Our target is a DUF3006 domain-containing protein from Bacillaceae, and the sequence we use may be just one domain of it.

Target sequence: MIKLNVTTHSGDDDIIEVEAYDAKELEDKRNNNELESIAIGDNVYSRIDLKNIKRIREELEQLNEN

The site brings together the first residues of the chain, a loop running into a helix from E19 to E27, and a strand running into a loop from I53 to about L63. It is rich in charge, with a few hydrophobic side chains such as Y21 and L60.

Our binder is an antibody Fv, which starts as: VH: EVQLVQSGGDLVQPGGSLRLSCAVSGFTLSSYDMTWVRQAPGRGLEWVSLIYSSGDTDYADSVKGRFTISRDNSKNTLYLQMNSLRVEDTAVYYCARNADGGNSNGLLLYWGQGTLVTVSS VL: DIQMTQSPSALSASVGDRVTITCQASQDISDYLNWYQQKPGKAPKLLIYDADRLLTGVPSRFSGGGSGTDFTFTISSLQPEDIATYYCHQDFSNPITFGQGTKVELK

Modelled complex:
Amino acid sequence: MIKLNVTTHSGDDDIIEVEAYDAKELEDKRNNNELESIAIGDNVYSRIDLKNIKRIREELEQLNEN
Amino acid sequence: EVQLVQSGGDLVQPGGSLRLSCAVSGFTLSSYDMTWVRQAPGRGLEWVSLIYSSGDTDYADSVKGRFTISRDNSKNTLYLQMNSLRVEDTAVYYCARNADGGNSNGLLLYWGQGTLVTVSS
Amino acid sequence: DIQMTQSPSALSASVGDRVTITCQASQDISDYLNWYQQKPGKAPKLLIYDADRLLTGVPSRFSGGGSGTDFTFTISSLQPEDIATYYCHQDFSNPITFGQGTKVELK
């Protein structure tokens, strides 16, 4: 499972799990003016409210712990 | 401990075939995306091929139709079958495991030791 | 495909010098820019991921920065063991691509 951090201009800060992730594909959807909303995992977001969609590097973050 | 141990490098003639192997330990091969990267002598790194944890595959245009990435999950071994080899395929070939599981673009966290493939008359 | 352009292709520096390498992407890749170190005869080794995050065990003299299209990699005080070739790498979109490398040598 891949974890994403999704933030919105309206103040959401969500951690979402997905089975697959392509950063360019999501950025293309975000820039598609014909879409009003974008589904990410089980959540649906307003396209223009999306701020950041960032992949969490869980394995690398776990290596940083003592 | 994650380890990727490579084998199968050789000297071959143009038009020949070769299969590279990458035996893995310390993780379940089918849970991760796996990548082949090559480096021609004195040159930079070039992505060659990817097999997703789902089993889907992708290839660089320069090798598409000639190279086949595969895996045998029961043997924890990744393969690169190289057919119709050209002099331009001469390189050290690396296998690498992507960071984190899942079907995604690849940050290459663990690397094999590399194996040399030389294609010449 | 996203092309990655590194500068310079080679440099010579003395122990203790500050070394800076730049990397430019042909399109916006957010912060999906990573840095690898490769010593002769060895596989590349990941040092920095997501532009500015150091992998565990990487000395603090290494740092990265930037986002979008323009990225930097810095060694604040060059040590003899830092002699290597450094590659930037994007994993924003397949195919993943590398810069052409920067060879760092002792003066």

Binder residues carry HC for the heavy chain or LC for the light chain, and residues without a prefix are the target's. Numbering is sequential along each chain. All the structures and outcomes here come from computation, and none has been measured.

## Mutant 1

We begin in CDR-H3 with HC G101->W + HC N103->V. The glycine grazes M1, I2 and R55, while the asparagine rests on A20 and shares a backbone hydrogen bond with Y21.

This mutant is predicted to bind far worse than the start, which remains our baseline. No reliable pose emerges, so we have no new contacts to read. Tryptophan may be too bulky here, or valine may disturb the backbone pairing.

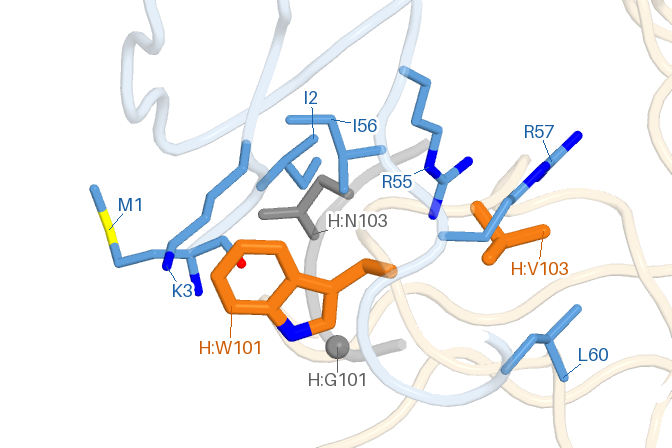
HC G101->W + HC N103->V near M1, I2 and R55, with old side chains gray, new ones orange and target residues blue. Each close-up shows one of several predicted models, with close polar atoms joined by dashes; the discussion ignores those that don't recur across predictions.

## Mutant 2

Next comes HC L109->I + LC Y49->H. The leucine lies against E59 and L60, and the tyrosine, a framework residue, against R57 and L60.

We get a far poorer predicted binder, with no dependable placement. Both replacements look mild, but both reshape the surface around L60, which may need a close hydrophobic fit.

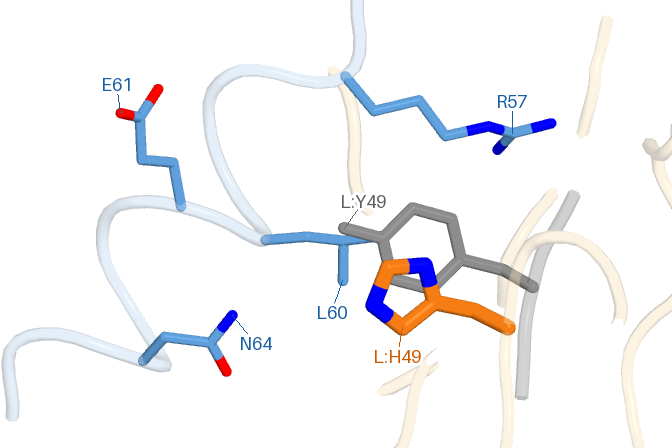
LC Y49->H with R57, L60, E61 and N64.

## Mutant 3

Now consider HC N105->P + LC F92->Y. In CDR-H3, the asparagine's backbone hydrogen-bonds to R55. In CDR-L3, the phenylalanine covers A23, K24 and E27 and pairs with the K24 backbone.

This one is predicted to bind better and becomes the baseline. Proline keeps the R55 bond and adds packing against D22. Tyrosine stays on A23 and K24, with its backbone now bonded to A23. Proline may steady the loop while tyrosine preserves the aromatic contact, though we cannot divide the credit.

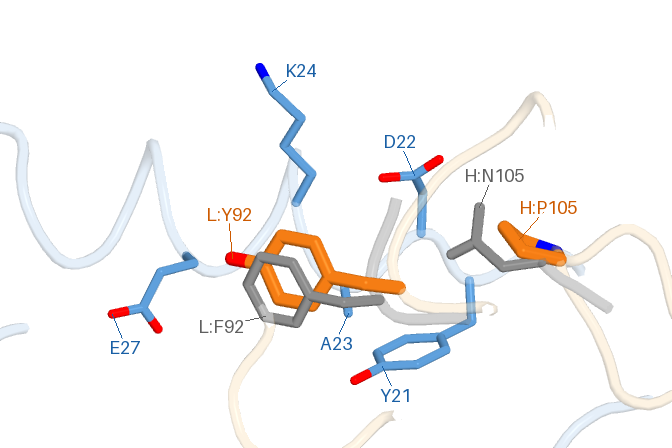
HC N105->P + LC F92->Y beside D22, A23, K24 and E27.

## Mutant 4

On that baseline we have HC G102->L + LC Y49->R. The CDR-H3 glycine just brushes I2. The tyrosine contacts R57 and L60, and here also hydrogen-bonds to N64.

Predicted binding is far worse, and the pose is uncertain. Arginine would put positive charge beside R57, and leucine may not fit a turn made with glycine.

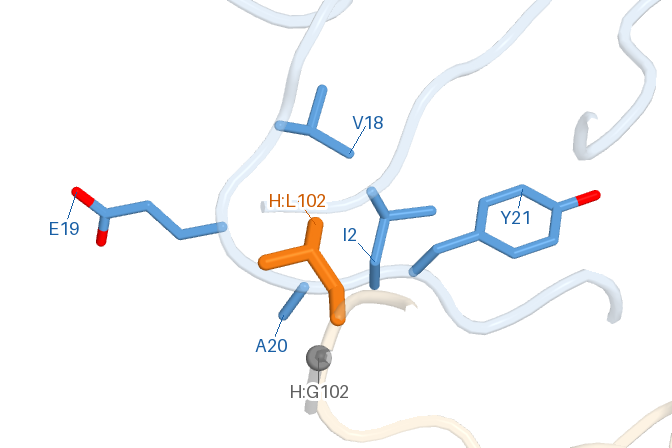
HC G102->L near I2, E19, A20 and Y21.

## Mutant 5

HC N103->P + HC S104->D changes two CDR-H3 neighbours. The asparagine meets A20 and the Y21 backbone, and the serine sits against Y21 and hydrogen-bonds to R55.

The result is a much poorer predicted binder, without a trustworthy structure. Proline has no backbone NH and restricts the chain, so it could spoil the pairing with Y21. Aspartate might seem suited to R55, but could be costly to bury beside Y21.

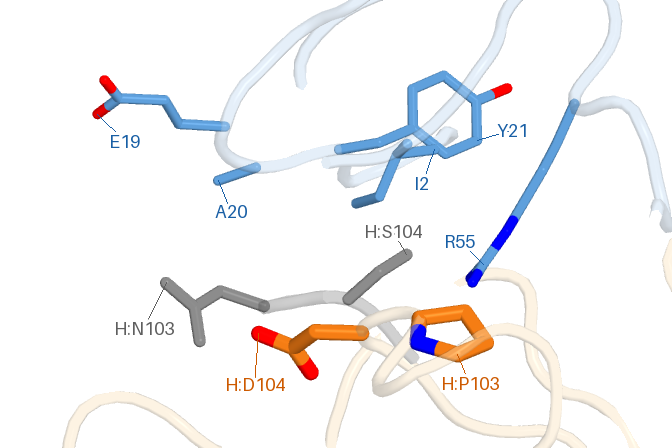
HC N103->P + HC S104->D with A20, Y21 and R55.

## Mutant 6

Here we take HC S104->V + HC L107->F + HC L109->I + LC D50->R. The serine contacts Y21 and R55, both leucines touch L60, and HC L109 also reaches E59. The CDR-L2 aspartate forms salt bridges with K54 and R57.

This combination is predicted to bind far worse and cannot be placed with confidence. Charge reversal beside two positive target residues is a natural suspect, although any of the other replacements could contribute.

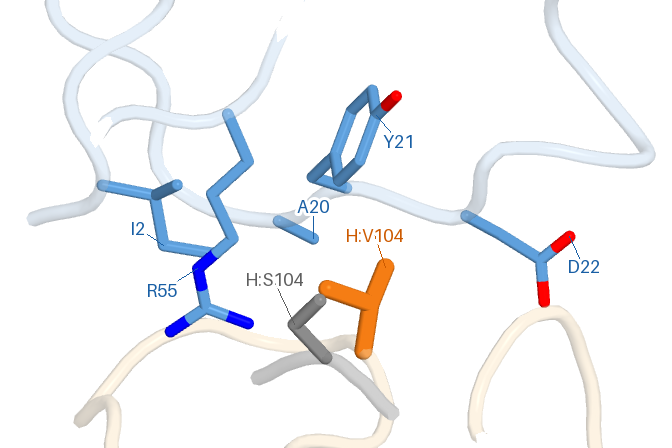
HC S104->V near Y21, D22 and R55.

## Mutant 7

HC G106->E + HC L107->D puts two acids into CDR-H3. The glycine has only a faint contact with R55, and the leucine leans on L60.

It is a poorer predicted binder, so the baseline stays. The antibody adopts a different pose, where HC E106 forms a salt bridge with K24 and HC D107 has no lasting partner. The new bridge apparently does not make up for losing the original arrangement and its leucine packing.

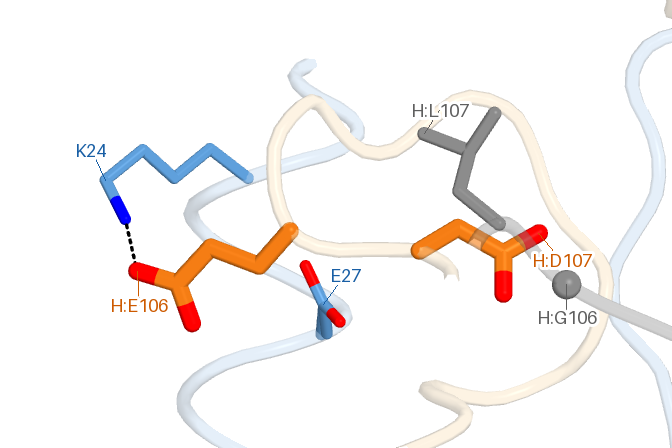
HC G106->E + HC L107->D with K24 and E27.

## Mutant 8

Now we have HC S104->P + LC Y32->N + LC Y92->I + LC N94->R. The serine touches Y21 and R55. LC Y32, in CDR-L1, nestles against Y21, A23 and K54 and hydrogen-bonds to Y21 and the R55 backbone. LC Y92 covers A23 and K24, and LC N94 skims D22.

The prediction is for far worse binding, with no settled pose. Removing two aromatic rings around A23 plausibly strips away much of the packing, but their effect is not isolated.

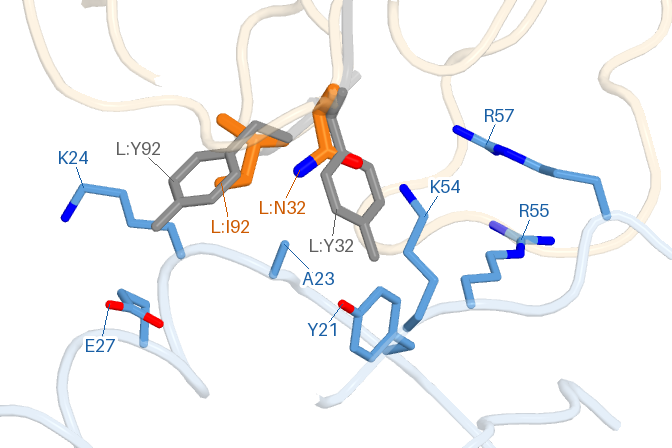
LC Y32->N + LC Y92->I around Y21, A23, K24 and K54.

## Mutant 9

With HC P105->S + LC S93->D, we turn to two neighbours of D22. The proline presses on it and bonds to R55 through its backbone. The CDR-L3 serine hydrogen-bonds to D22 and touches K24.

This mutant is predicted to bind worse. HC S105 now hydrogen-bonds to R57, and LC D93 makes no stable contact. LC D91 gains bonds to R55, but HC N103 and HC S104 lose their hold on A20 and Y21, and LC D28 approaches the like-charged E27. A looser loop, or repulsion between LC D93 and D22, could explain the shift.

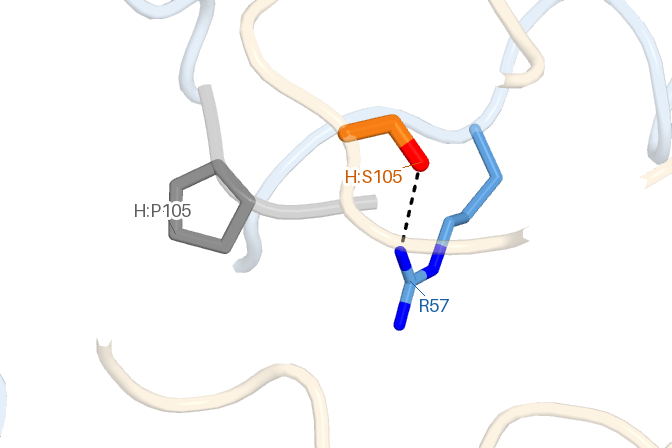
HC P105->S with R57.

## Mutant 10

HC N103->Y + LC Y49->E revisits the asparagine at A20 and Y21, and the tyrosine at R57, L60 and N64.

We obtain a far poorer predicted binder whose placement is unresolved. Glutamate could in principle pair with R57, but like histidine and arginine it may cover L60 poorly. The large ring at HC 103 could equally be responsible.

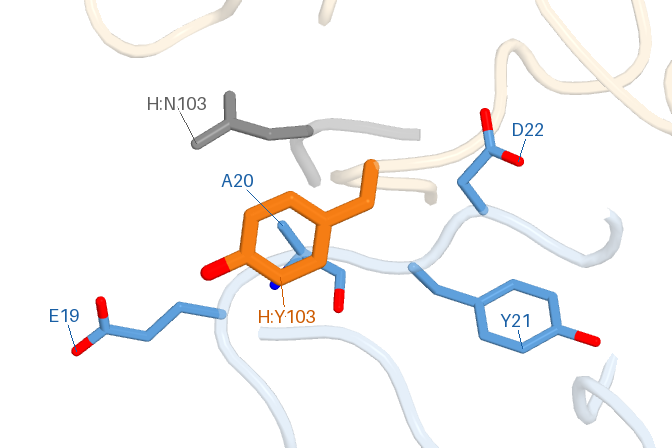
HC N103->Y beside E19, A20, Y21 and D22.

## Mutant 11

Next is HC D100->R + HC N103->V + HC S104->W + LC T56->M. The CDR-H3 aspartate hydrogen-bonds to the backbone of E58 and E59, despite E59's nearby negative charge. The asparagine and serine engage A20, Y21 and R55, and the CDR-L2 threonine packs and hydrogen-bonds with L63 and N64.

Binding is predicted to be much worse, and there is no credible pose to inspect. Several small polar groups give way to bulkier or greasier ones, probably costing both hydrogen bonds and fit.

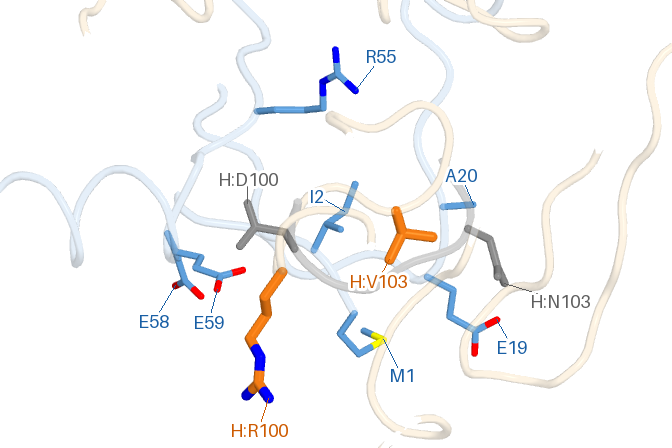
HC D100->R + HC N103->V with A20, R55, E58 and E59.

## Mutant 12

HC D100->S + LC Y32->F trims two side chains. The aspartate bonds to the E58 and E59 backbone. The tyrosine lies on Y21, A23 and K54 and bonds to Y21 and R55.

The pair makes a far poorer predicted binder, with no reliable pose. Phenylalanine keeps the ring but lacks the hydroxyl, so those hydrogen bonds may matter. Serine may also be too short to stand in for aspartate.

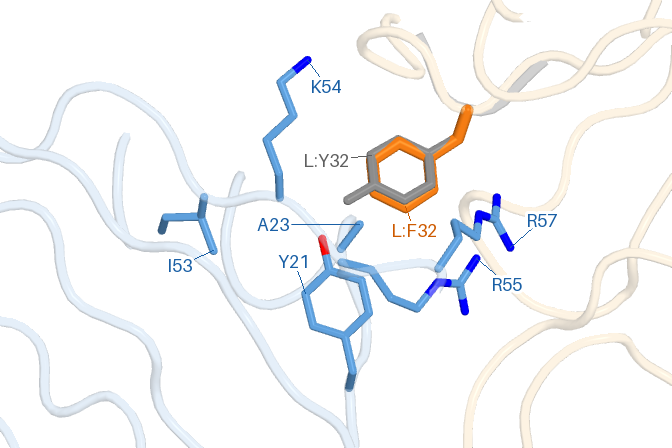
LC Y32->F among Y21, A23, K54 and R55.

## Mutant 13

Consider HC D100->T + HC S104->K + HC L109->E + LC R53->W. The aspartate contacts E58 and E59, the serine Y21 and R55, and the leucine E59 and L60. The CDR-L2 arginine hardly reaches E61.

This is predicted to bind far worse, and its position is uncertain. Lysine near R55 and glutamate near E59 would each bring like charges together, which may be part of the cause.

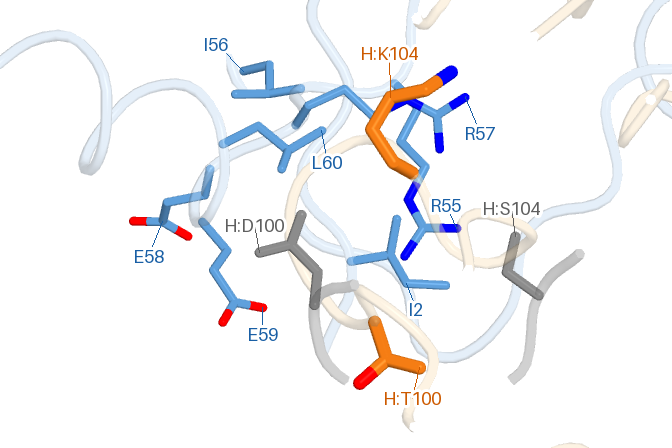
HC D100->T + HC S104->K near R55, R57, E58 and E59.

## Mutant 14

Now take HC Y32->F + HC G101->S. This tyrosine, in CDR-H1, only grazes E59, and the glycine lightly touches M1, I2 and R55.

We get a better predicted binder, and both replacements join the baseline. Phenylalanine still grazes E59, serine brushes M1, and HC P105 loses its packing on D22. These contacts do not explain the gain.

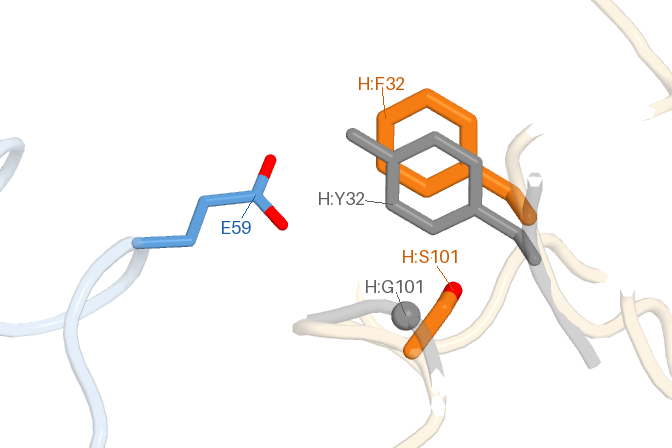
HC Y32->F + HC G101->S with E59.

## Mutant 15

Here the replacements are HC D33->S + HC S53->A + HC N98->D + LC S93->G. The first two residues, in CDR-H1 and CDR-H2, have no persistent target contact. The CDR-H3 asparagine skims E59, and LC S93 rests on K24.

This mutant is predicted to bind better and is kept. None of the new heavy-chain residues holds the target, and the glycine only brushes D22 and K24. Elsewhere, HC P105 regains D22, LC I2 meets K24, and LC Q27 hydrogen-bonds to E27. HC R97 loses its salt bridge to E59, and HC D100 loses both a hydrogen bond and a like-charge encounter with E58. The benefit may be indirect, through closer seating against the helix.

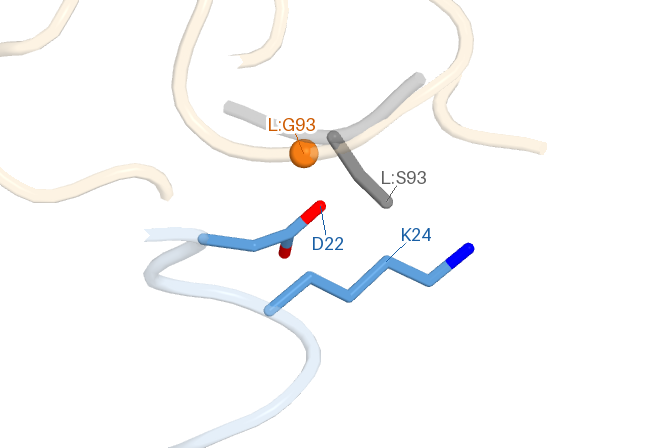
LC S93->G beside D22 and K24.

## What this target wants

Mutant 15 is the best design overall, and a far better predicted binder than the start. It carries all the replacements from mutants 3, 14 and 15.

Final sequence: VH: EVQLVQSGGDLVQPGGSLRLSCAVSGFTLSSFSMTWVRQAPGRGLEWVSLIYASGDTDYADSVKGRFTISRDNSKNTLYLQMNSLRVEDTAVYYCARDADSGNSPGLLLYWGQGTLVTVSS VL: DIQMTQSPSALSASVGDRVTITCQASQDISDYLNWYQQKPGKAPKLLIYDADRLLTGVPSRFSGGGSGTDFTFTISSLQPEDIATYYCHQDYGNPITFGQGTKVELK

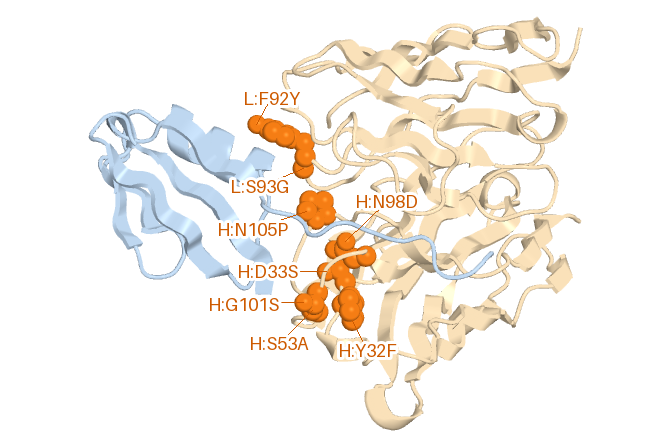
The whole final complex, with the target pale blue, the binder pale orange and side chains that differ from the start as orange spheres.

Because replacements always come in groups here, lessons about single positions are inferences. The predictions favor acids facing the target's basic residues: in the final model, LC D31 pairs with K54, while LC D50, LC D91 and HC D100 surround R57. They favor tyrosines that both pack and hydrogen-bond, with LC Y32 at Y21, LC Y49 at R57 and L60, and LC Y92 along the helix. LC L55 and LC T56 hold the loop around L60.

In CDR-H3, they favor small residues at HC 101, 102 and 104, asparagine at HC 103 pairing with the target backbone, proline at HC 105, and leucines at HC 107 and 109. They argue against crowding that loop, removing the light-chain rings, or adding like charges beside D22, K54, R55 or R57. The predicted gains come from modest replacements that leave this core largely in place.